# Nanobody mutations against a Bacteroidota SRPBCC domain protein

The surface covered by the nanobody was made up of a helical stretch, nearby strand residues and two loop regions, one at the C-terminus. It belonged to an SRPBCC domain-containing protein from Bacteroidota, and the sequence shown may be just one domain. All structures and outcomes here were computed, and none was tested experimentally.

Target: MKNFDWTSFTKRIAIKSSLPEIYEAWTVAANLEKWFLERVVFQVNDNLIEHTEPAKEGITYNWYWYLEATPMNGEILSANGKDFFQFTFEGSSLVDVKLSTLDEYVIVELRHYNIPQDDNSKQHIRLGCSNGWAFYLHNLKSVYEGGIDLRNKDPKLGVMINN

Starting nanobody: QVQLQESGGGLVQAGGSLRLSCAKSGRTFRVHNMGWFRQAPGKEREFVAAIDLLFGFTNYADSVKGRFTILRDKGMNTAYLQMNSLEPEDTAVYYCAAGGRFFFTEERIAFWGQGTQVTVSS

Folding the sequences together gives this model.
């Protein structure tokens, strides 16, 4: 029997764009708000980072999704300025975003790992974030290839996969 | 704003059953999870049960597994906690809780009910 890895998963998507543009899609608050978040706060030592400045190692974040009452809070652990971005996500678990190029594409490889193995974490992180990242990576592709923002912003709709 | 209205608490003898309900209303924010916490006199508030409103996944504290069942209605507006084989140790104020997609711990709960007293006599 193949053992299911409850502690990590990897997603890959190809986006017709440039490496600098996709790097800044992940690291600049104004750009994250185009595809991933309603509002981004980046801080260092309680000082706000300008909305158009790339995030750097050691910055803390408060991330607000549409229609969510509370933010996720975490830390940027690595940001090399070109093709690698690492942050905490859902408490102690980690996300690595690695970028590479293939012809006209930027390949986004997202690895979410160090996921705790209690039942809550299995449900909400291993399974829940796996579904969420699948949606948001598709939205990144849609927005950055000239499509529409697929996120539900209408509070009258019930629970949907595109939140 | 999301508002939570609880009902169904009361006094019951050991071995008995109660069903709590919690209805949510108001819709500025999306609720992905509903559940119950409880607080006995002199103790910290503790997790009891939760249900994911879209997928129906449930999670229970070890102390209530097999005795309590959490359910949702088809409209995803009401959660129920069926409490069977009640013990005096289940005596507590039971709080309905509603959270977003990241509902794992007390600090992630966005909305709380006012609480309903459950008393289990021996």

Numbering runs sequentially along each chain, without an antibody scheme. Mutations always refer to the nanobody, and each step was compared with the template, the best design up to that point.

## 1. F55W/F102G

Phe55 in CDR2 had no lasting target contact, while Phe102 in CDR3 lay against the target's Trp65, Met72 and Glu90. The pair was strongly favored by the calculation and became the template. Trp55 packed against target Asn131 and Ile161, and the Gly102 backbone hydrogen-bonded to His124. The larger ring may have filled unused space while glycine let CDR3 settle, but their contributions were not separated.

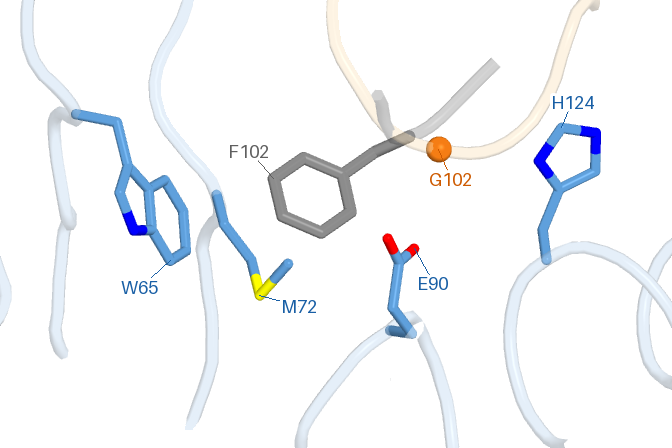
F102G beside target Trp65, Met72, Glu90 and His124, with the old side chain in gray, the new in orange and target residues in blue. These views use one predicted model apiece and draw its polar contacts as dashes; the description keeps to bonds found in a majority of the models.

## 2. N59S/F103Q/F104V

Asn59 in CDR2 hydrogen-bonded to target Asn120. In CDR3, Phe103 covered target Asn120, Ser121, His124 and Ile125, and Phe104 had no stable partner. Predicted affinity was higher, and all three mutations were carried forward.

Ser59 lay against target Asp119 and Gln123 and hydrogen-bonded to His124. Gln103 touched Ile125 and hydrogen-bonded to Ser121 and, through its backbone, to Glu90. Val104 rested on His124, with its backbone bonded to Asn120. This largely polar patch probably suited hydrogen bonding better than aromatic bulk.

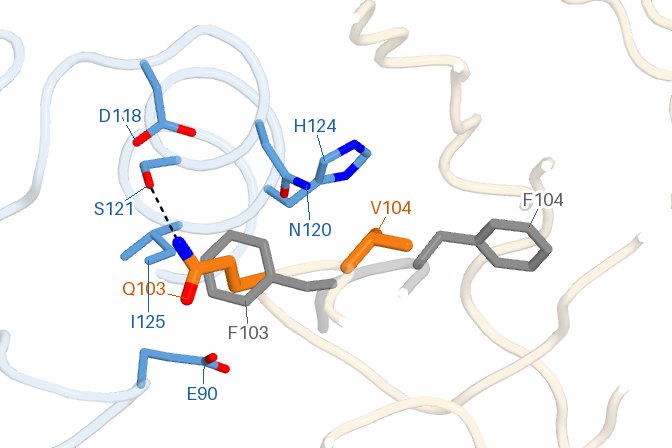
F103Q/F104V with target Glu90, Asn120, Ser121, His124 and Ile125.

## 3. R30H

Arg30 in CDR1 paired its backbone with target Leu67, packed against Leu67, Val159 and Asn163, and hydrogen-bonded to the Asn152 and Asp154 backbones. Predicted binding was essentially unchanged, and the template kept arginine. His30 preserved the Leu67 contacts, touched Gly158 and bonded to the Leu157 backbone, apparently an even trade.

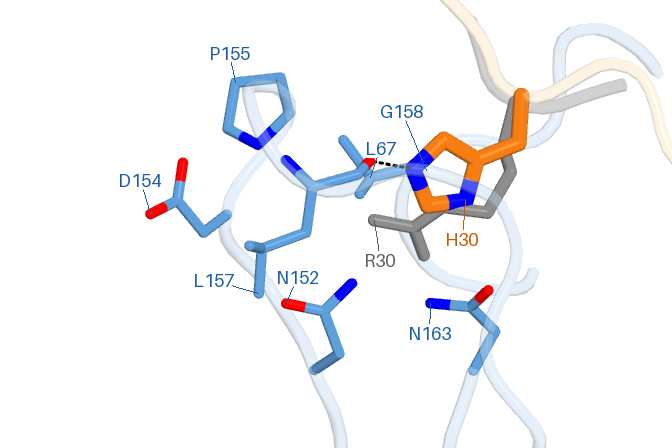
R30H among target Leu67, Asn152, Asp154, Leu157, Gly158 and Asn163.

## 4. L54V

Leu54 in CDR2 sat on the target's hydrophobic Val159, Met160 and Ile161. The mutation was predicted to improve binding and entered the template. Val54 retained Val159 and Ile161 but no longer touched Met160, so the contacts alone did not explain the gain.

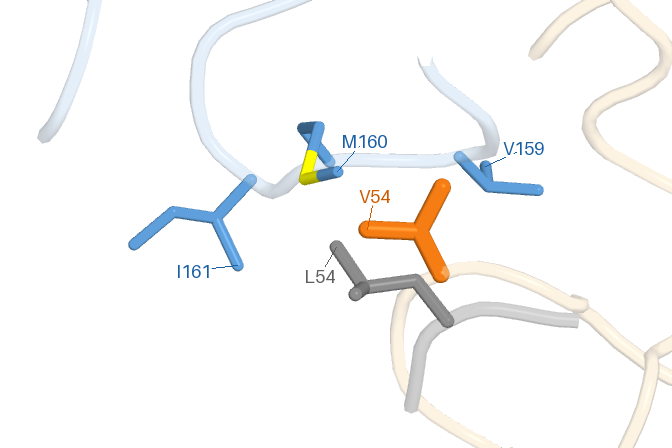
L54V against target Val159, Met160 and Ile161.

## 5. L53A/S59D

In CDR2, Leu53 touched target Val159, and Ser59 contacted Asp119, Gln123 and His124. Predicted binding was much weaker, and the pair was dropped. Ala53 still reached Val159, and Asp59 hydrogen-bonded to Asn120, Gln123 and His124, but the nanobody's Tyr60 lost its backbone bond to target Asp119. Charge repulsion from Asp119 or the smaller side chain at 53 could have been responsible.

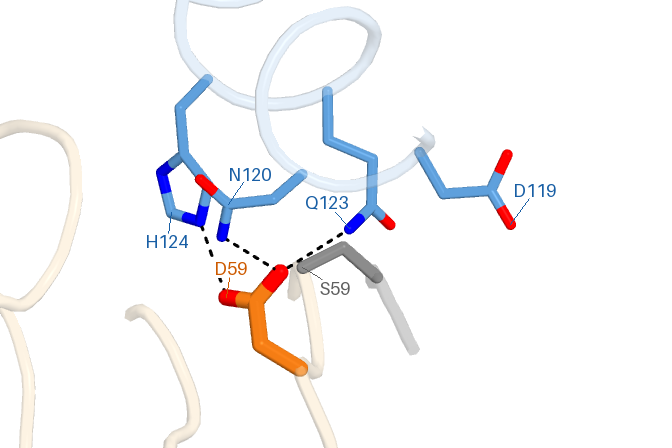
S59D near target Asp119, Asn120, Gln123 and His124.

## 6. V104N

Val104 packed on target His124 and made a backbone hydrogen bond to Asn120. Asparagine was computed to be highly unfavorable, so valine stayed. Asn104 hydrogen-bonded to His124, but the packing and the Asn120 bond disappeared, as did the bond from nanobody Ser59 to His124. The new amide may have competed with serine for that histidine.

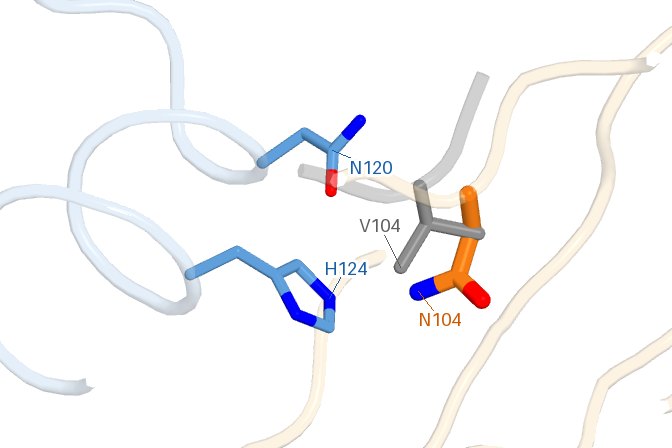
V104N with target Asn120 and His124.

## 7. F57W/Q103F

Phe57 in CDR2 lay along target Gln123, Leu127 and Gly128, while Gln103 contacted Glu90, Ser121 and Ile125. The calculation strongly disfavored the pair, which was discarded. No reliable binding pose emerged. Tryptophan may have crowded the helix, or restoring Phe103 may have cost useful polar contacts.

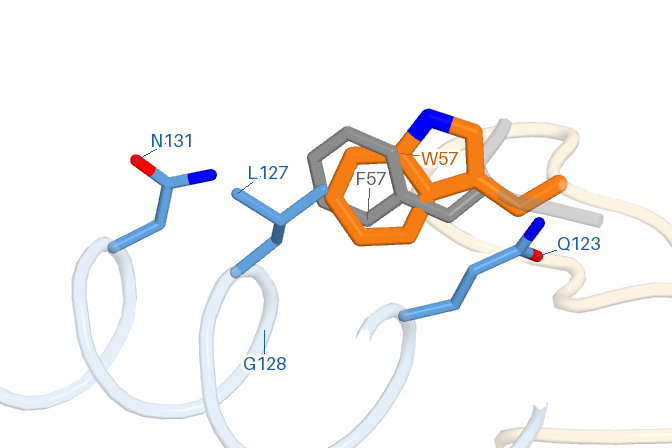
F57W beside target Gln123, Leu127, Gly128 and Asn131.

## 8. S59N

This mutation restored the starting residue in place of Ser59, which touched target Asp119 and Gln123 and bonded to His124. Predicted affinity was far lower, and serine was retained. Asn59 touched only Asn120, and the nanobody's Phe47, Val54 and Trp55 also lost packing. The isolated reversal suggested that serine had contributed to step 2, perhaps by fitting closer to the helix.

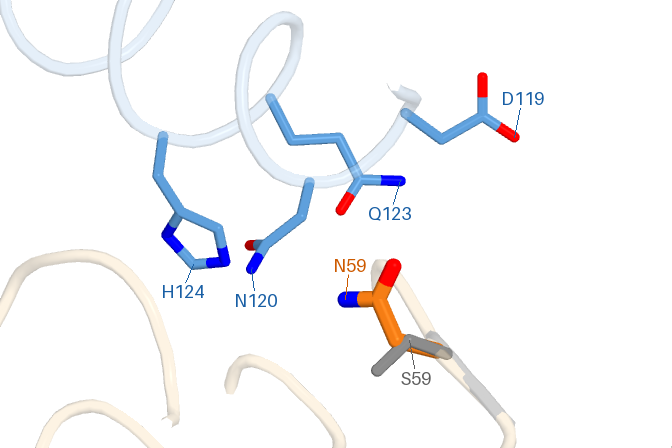
S59N with target Asp119, Asn120, Gln123 and His124, the old nanobody overlaid on the new pose.

## 9. F29V/R108K

Phe29 in CDR1 rested on target Glu68 and Ala69, and Arg108 in CDR3 formed a salt bridge with Glu90. Together the mutations were predicted to impair binding severely, and neither was kept. Both new residues held the same partners, although nanobody Arg27 lost its bond to the target's Lys156 backbone. These contacts did little to explain so large a drop.

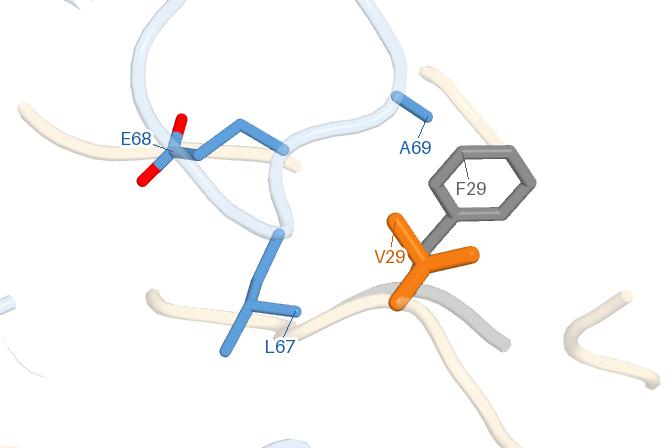
F29V against target Leu67, Glu68 and Ala69.

## 10. D52P/F57L/G102P

Asp52 in CDR2 only grazed target His124, and by now Gly102 merely brushed Glu90 and His124. Phe57 packed on Gln123, Leu127 and Gly128. The combination was computed to be very unfavorable and left the template unchanged. Its placement was uncertain, possibly because the prolines distorted their loops or leucine covered the helix less well.

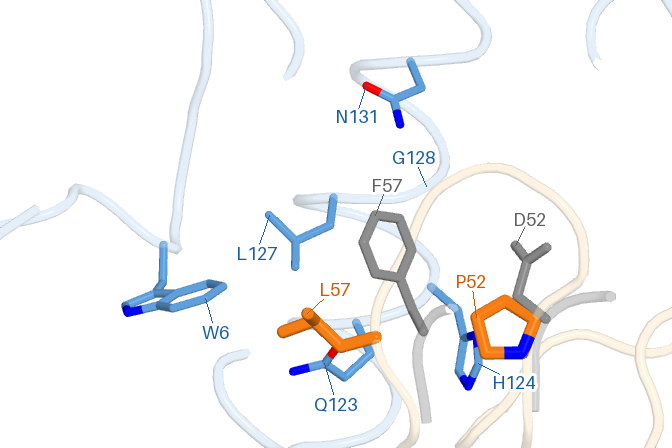
F57L/D52P near target Gln123, His124, Leu127 and Gly128, the variant overlaid on the earlier pose.

## 11. I51Y/V54H

In CDR2, Ile51 scarcely reached target His124, and Val54 packed on Val159 and Ile161. The calculation showed no clear preference, so the template stood. Tyr51 found no consistent partner, while His54 hydrogen-bonded to the target's Met160 backbone. That bond may have offset the lost hydrophobic packing.

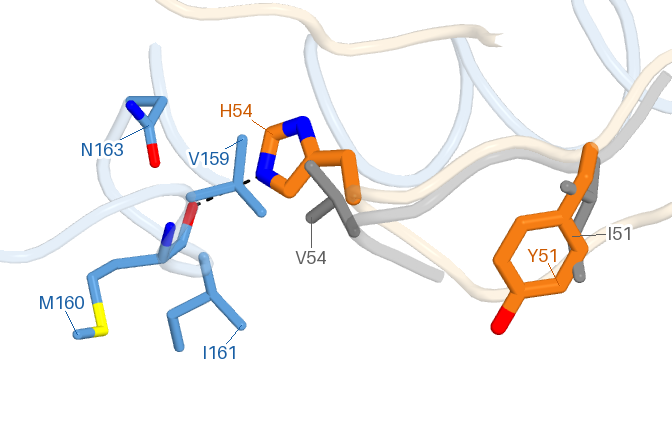
V54H/I51Y with target Val159, Met160, Ile161 and Asn163.

## 12. S59N/Q103Y/R108N

Ser59 hydrogen-bonded to target His124, Gln103 bonded to Ser121 and Glu90, and Arg108 paired with the charge of Glu90. Predicted binding was far weaker, and the set was rejected. The complex could not be modelled with confidence. Asn59 had already been costly alone, and removing the salt bridge may have added to the loss.

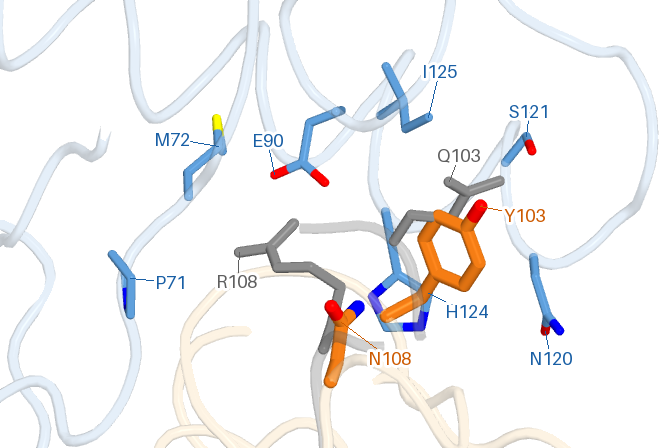
Q103Y/R108N near target Glu90, Asn120, Ser121, His124 and Ile125.

## 13. S59R

Ser59 sat against target Asp119 and Gln123, hydrogen-bonded to His124. Arginine was heavily disfavored by the calculation and was not adopted. It touched Asp119 and Asn120 without forming a salt bridge, and the nanobody's Phe47, Phe57 and Tyr60 each lost contact with part of the helical stretch. As with asparagine, the larger side chain probably fitted poorly.

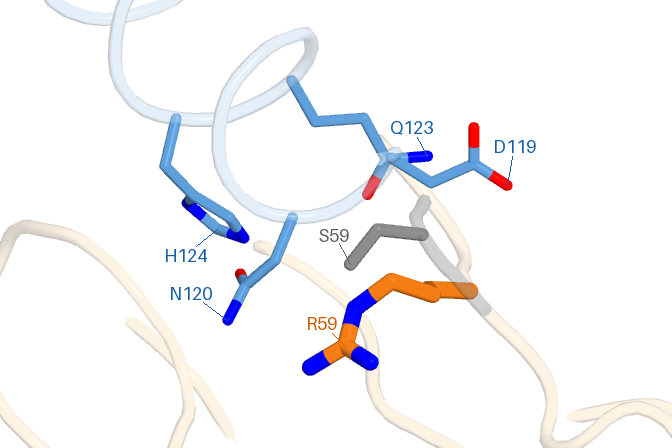
S59R beside target Asp119, Asn120, Gln123 and His124.

## 14. N33Y/G102L/V104P

Asn33 in CDR1 and Gly102 lay at the fringe of target His124, with Gly102 also near Glu90. Val104 packed on His124 and bonded through its backbone to Asn120. Predicted affinity was much lower, and the template was kept. No dependable pose was found. Added bulk may have crowded His124, and proline lacks a backbone NH to donate.

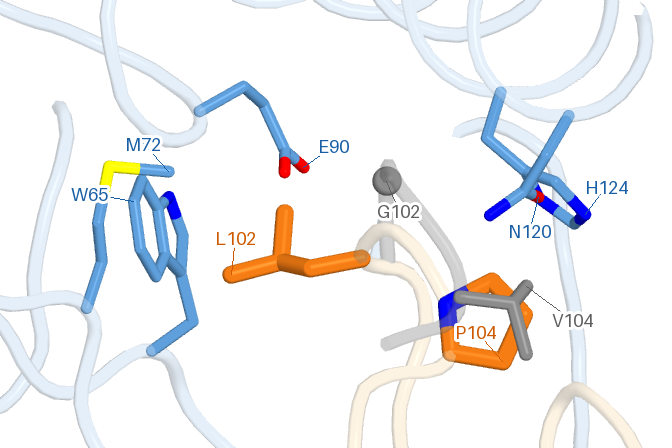
V104P/G102L with target Trp65, Met72, Glu90, Asn120 and His124.

## 15. L53K/F57Y/G102D

Leu53 touched target Val159, Phe57 covered Gln123, Leu127 and Gly128, and Gly102 skimmed Glu90 and His124. These mutations were predicted to impair binding greatly and were set aside. The pose was unresolved, but lysine beside hydrophobic Val159 and aspartate near acidic Glu90 were both plausible liabilities.

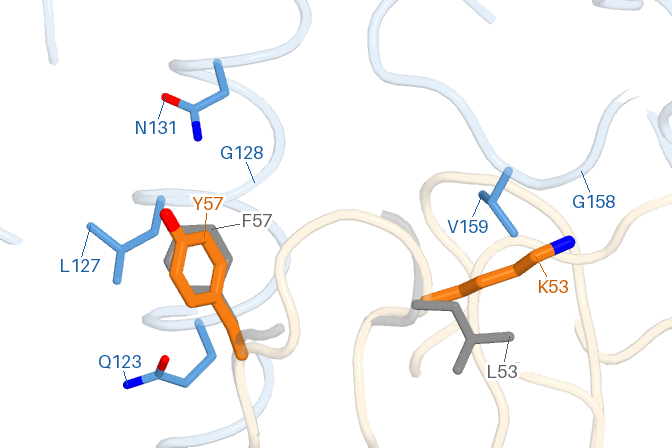
F57Y/L53K near target Gln123, Leu127, Gly128 and Val159, the variant overlaid on the earlier pose.

## 16. A50L/I51R/D52N

Ala50, Ile51 and Asp52 in CDR2 made only marginal contact with target His124. The triple mutation was computed to be strongly unfavorable and was not carried forward. Leu50 packed on His124, Arg51 had no steady partner, and Asn52 remained marginal. Nanobody Ser59 lost its packing on Asp119 and Gln123, and Phe47 left Asn120, suggesting a disturbed fit along the helix.

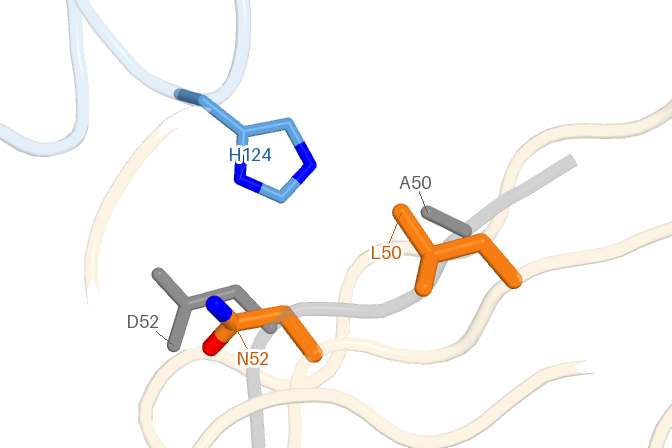
A50L/D52N beside target His124.

## 17. R30E/D52E/R101H

Arg30 contacted target Leu67, Asn152 and Asn163, while Asp52 hardly touched His124. Arg101 in CDR3 packed on Trp65, formed a salt bridge with Glu68 and bonded to the Asn163 backbone. Predicted binding was much weaker, and the template stayed. No convincing pose was obtained, perhaps because positive charge was stripped from beside Glu68.

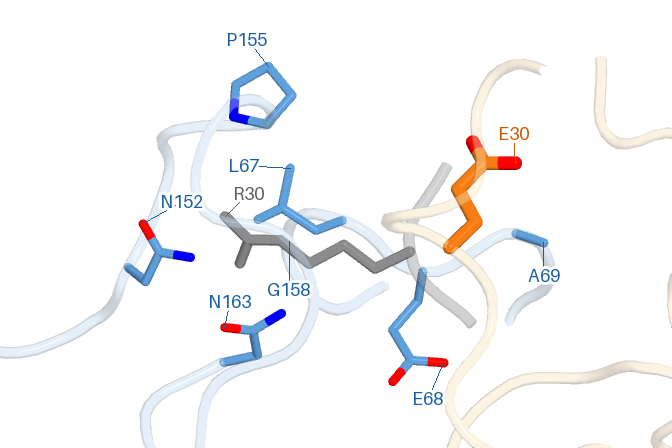
R30E near target Leu67, Glu68, Asn152 and Asn163.

## The best design and what the target favors

The best design was the template from step 4, carrying L54V/F55W/N59S/F102G/F103Q/F104V. Its modelled interface was confident, and its predicted binding was far stronger than that of the starting nanobody.

Final nanobody: QVQLQESGGGLVQAGGSLRLSCAKSGRTFRVHNMGWFRQAPGKEREFVAAIDLVWGFTSYADSVKGRFTILRDKGMNTAYLQMNSLEPEDTAVYYCAAGGRGQVTEERIAFWGQGTQVTVSS

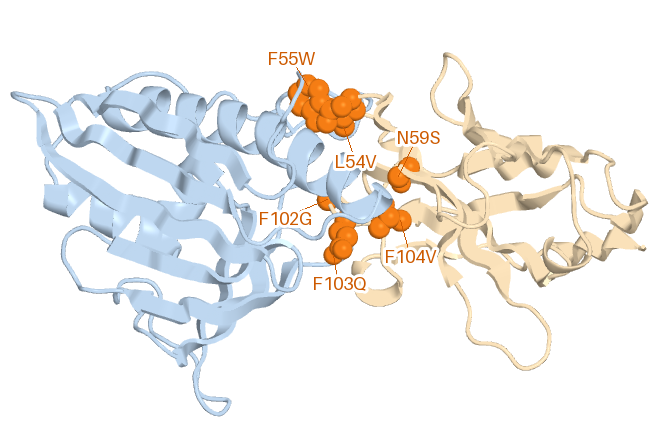
The final complex, with the target in pale blue, the nanobody in pale orange and side chains differing from the start as orange spheres.

Along the target's helical stretch, the predictions favored compact residues near His124: a small hydroxyl at nanobody position 59 and a small hydrophobic side chain at 104. At the C-terminal loop, they preferred valine to leucine at 54, though histidine was tolerated alongside I51Y. CDR1 position 30 accepted arginine or histidine, both pairing through the backbone with target Leu67.

Other preferences rested only on combined mutations. The favored design had tryptophan at 55 against target Asn131 and Ile161, phenylalanine at 57 on the helix, glycine at 102 and polar glutamine at 103. It also kept Phe29 and Leu53 for packing, and arginines at 101 and 108 opposite target Glu68 and Glu90.

The predictions argued most directly against larger residues at 59 and asparagine at 104. More tentatively, they discouraged prolines in CDR2 and CDR3, added bulk around target His124, aromatics at 103 and acidic residues near the target's carboxylates. A new hydrogen bond did not reliably raise predicted affinity when existing contacts were lost with it.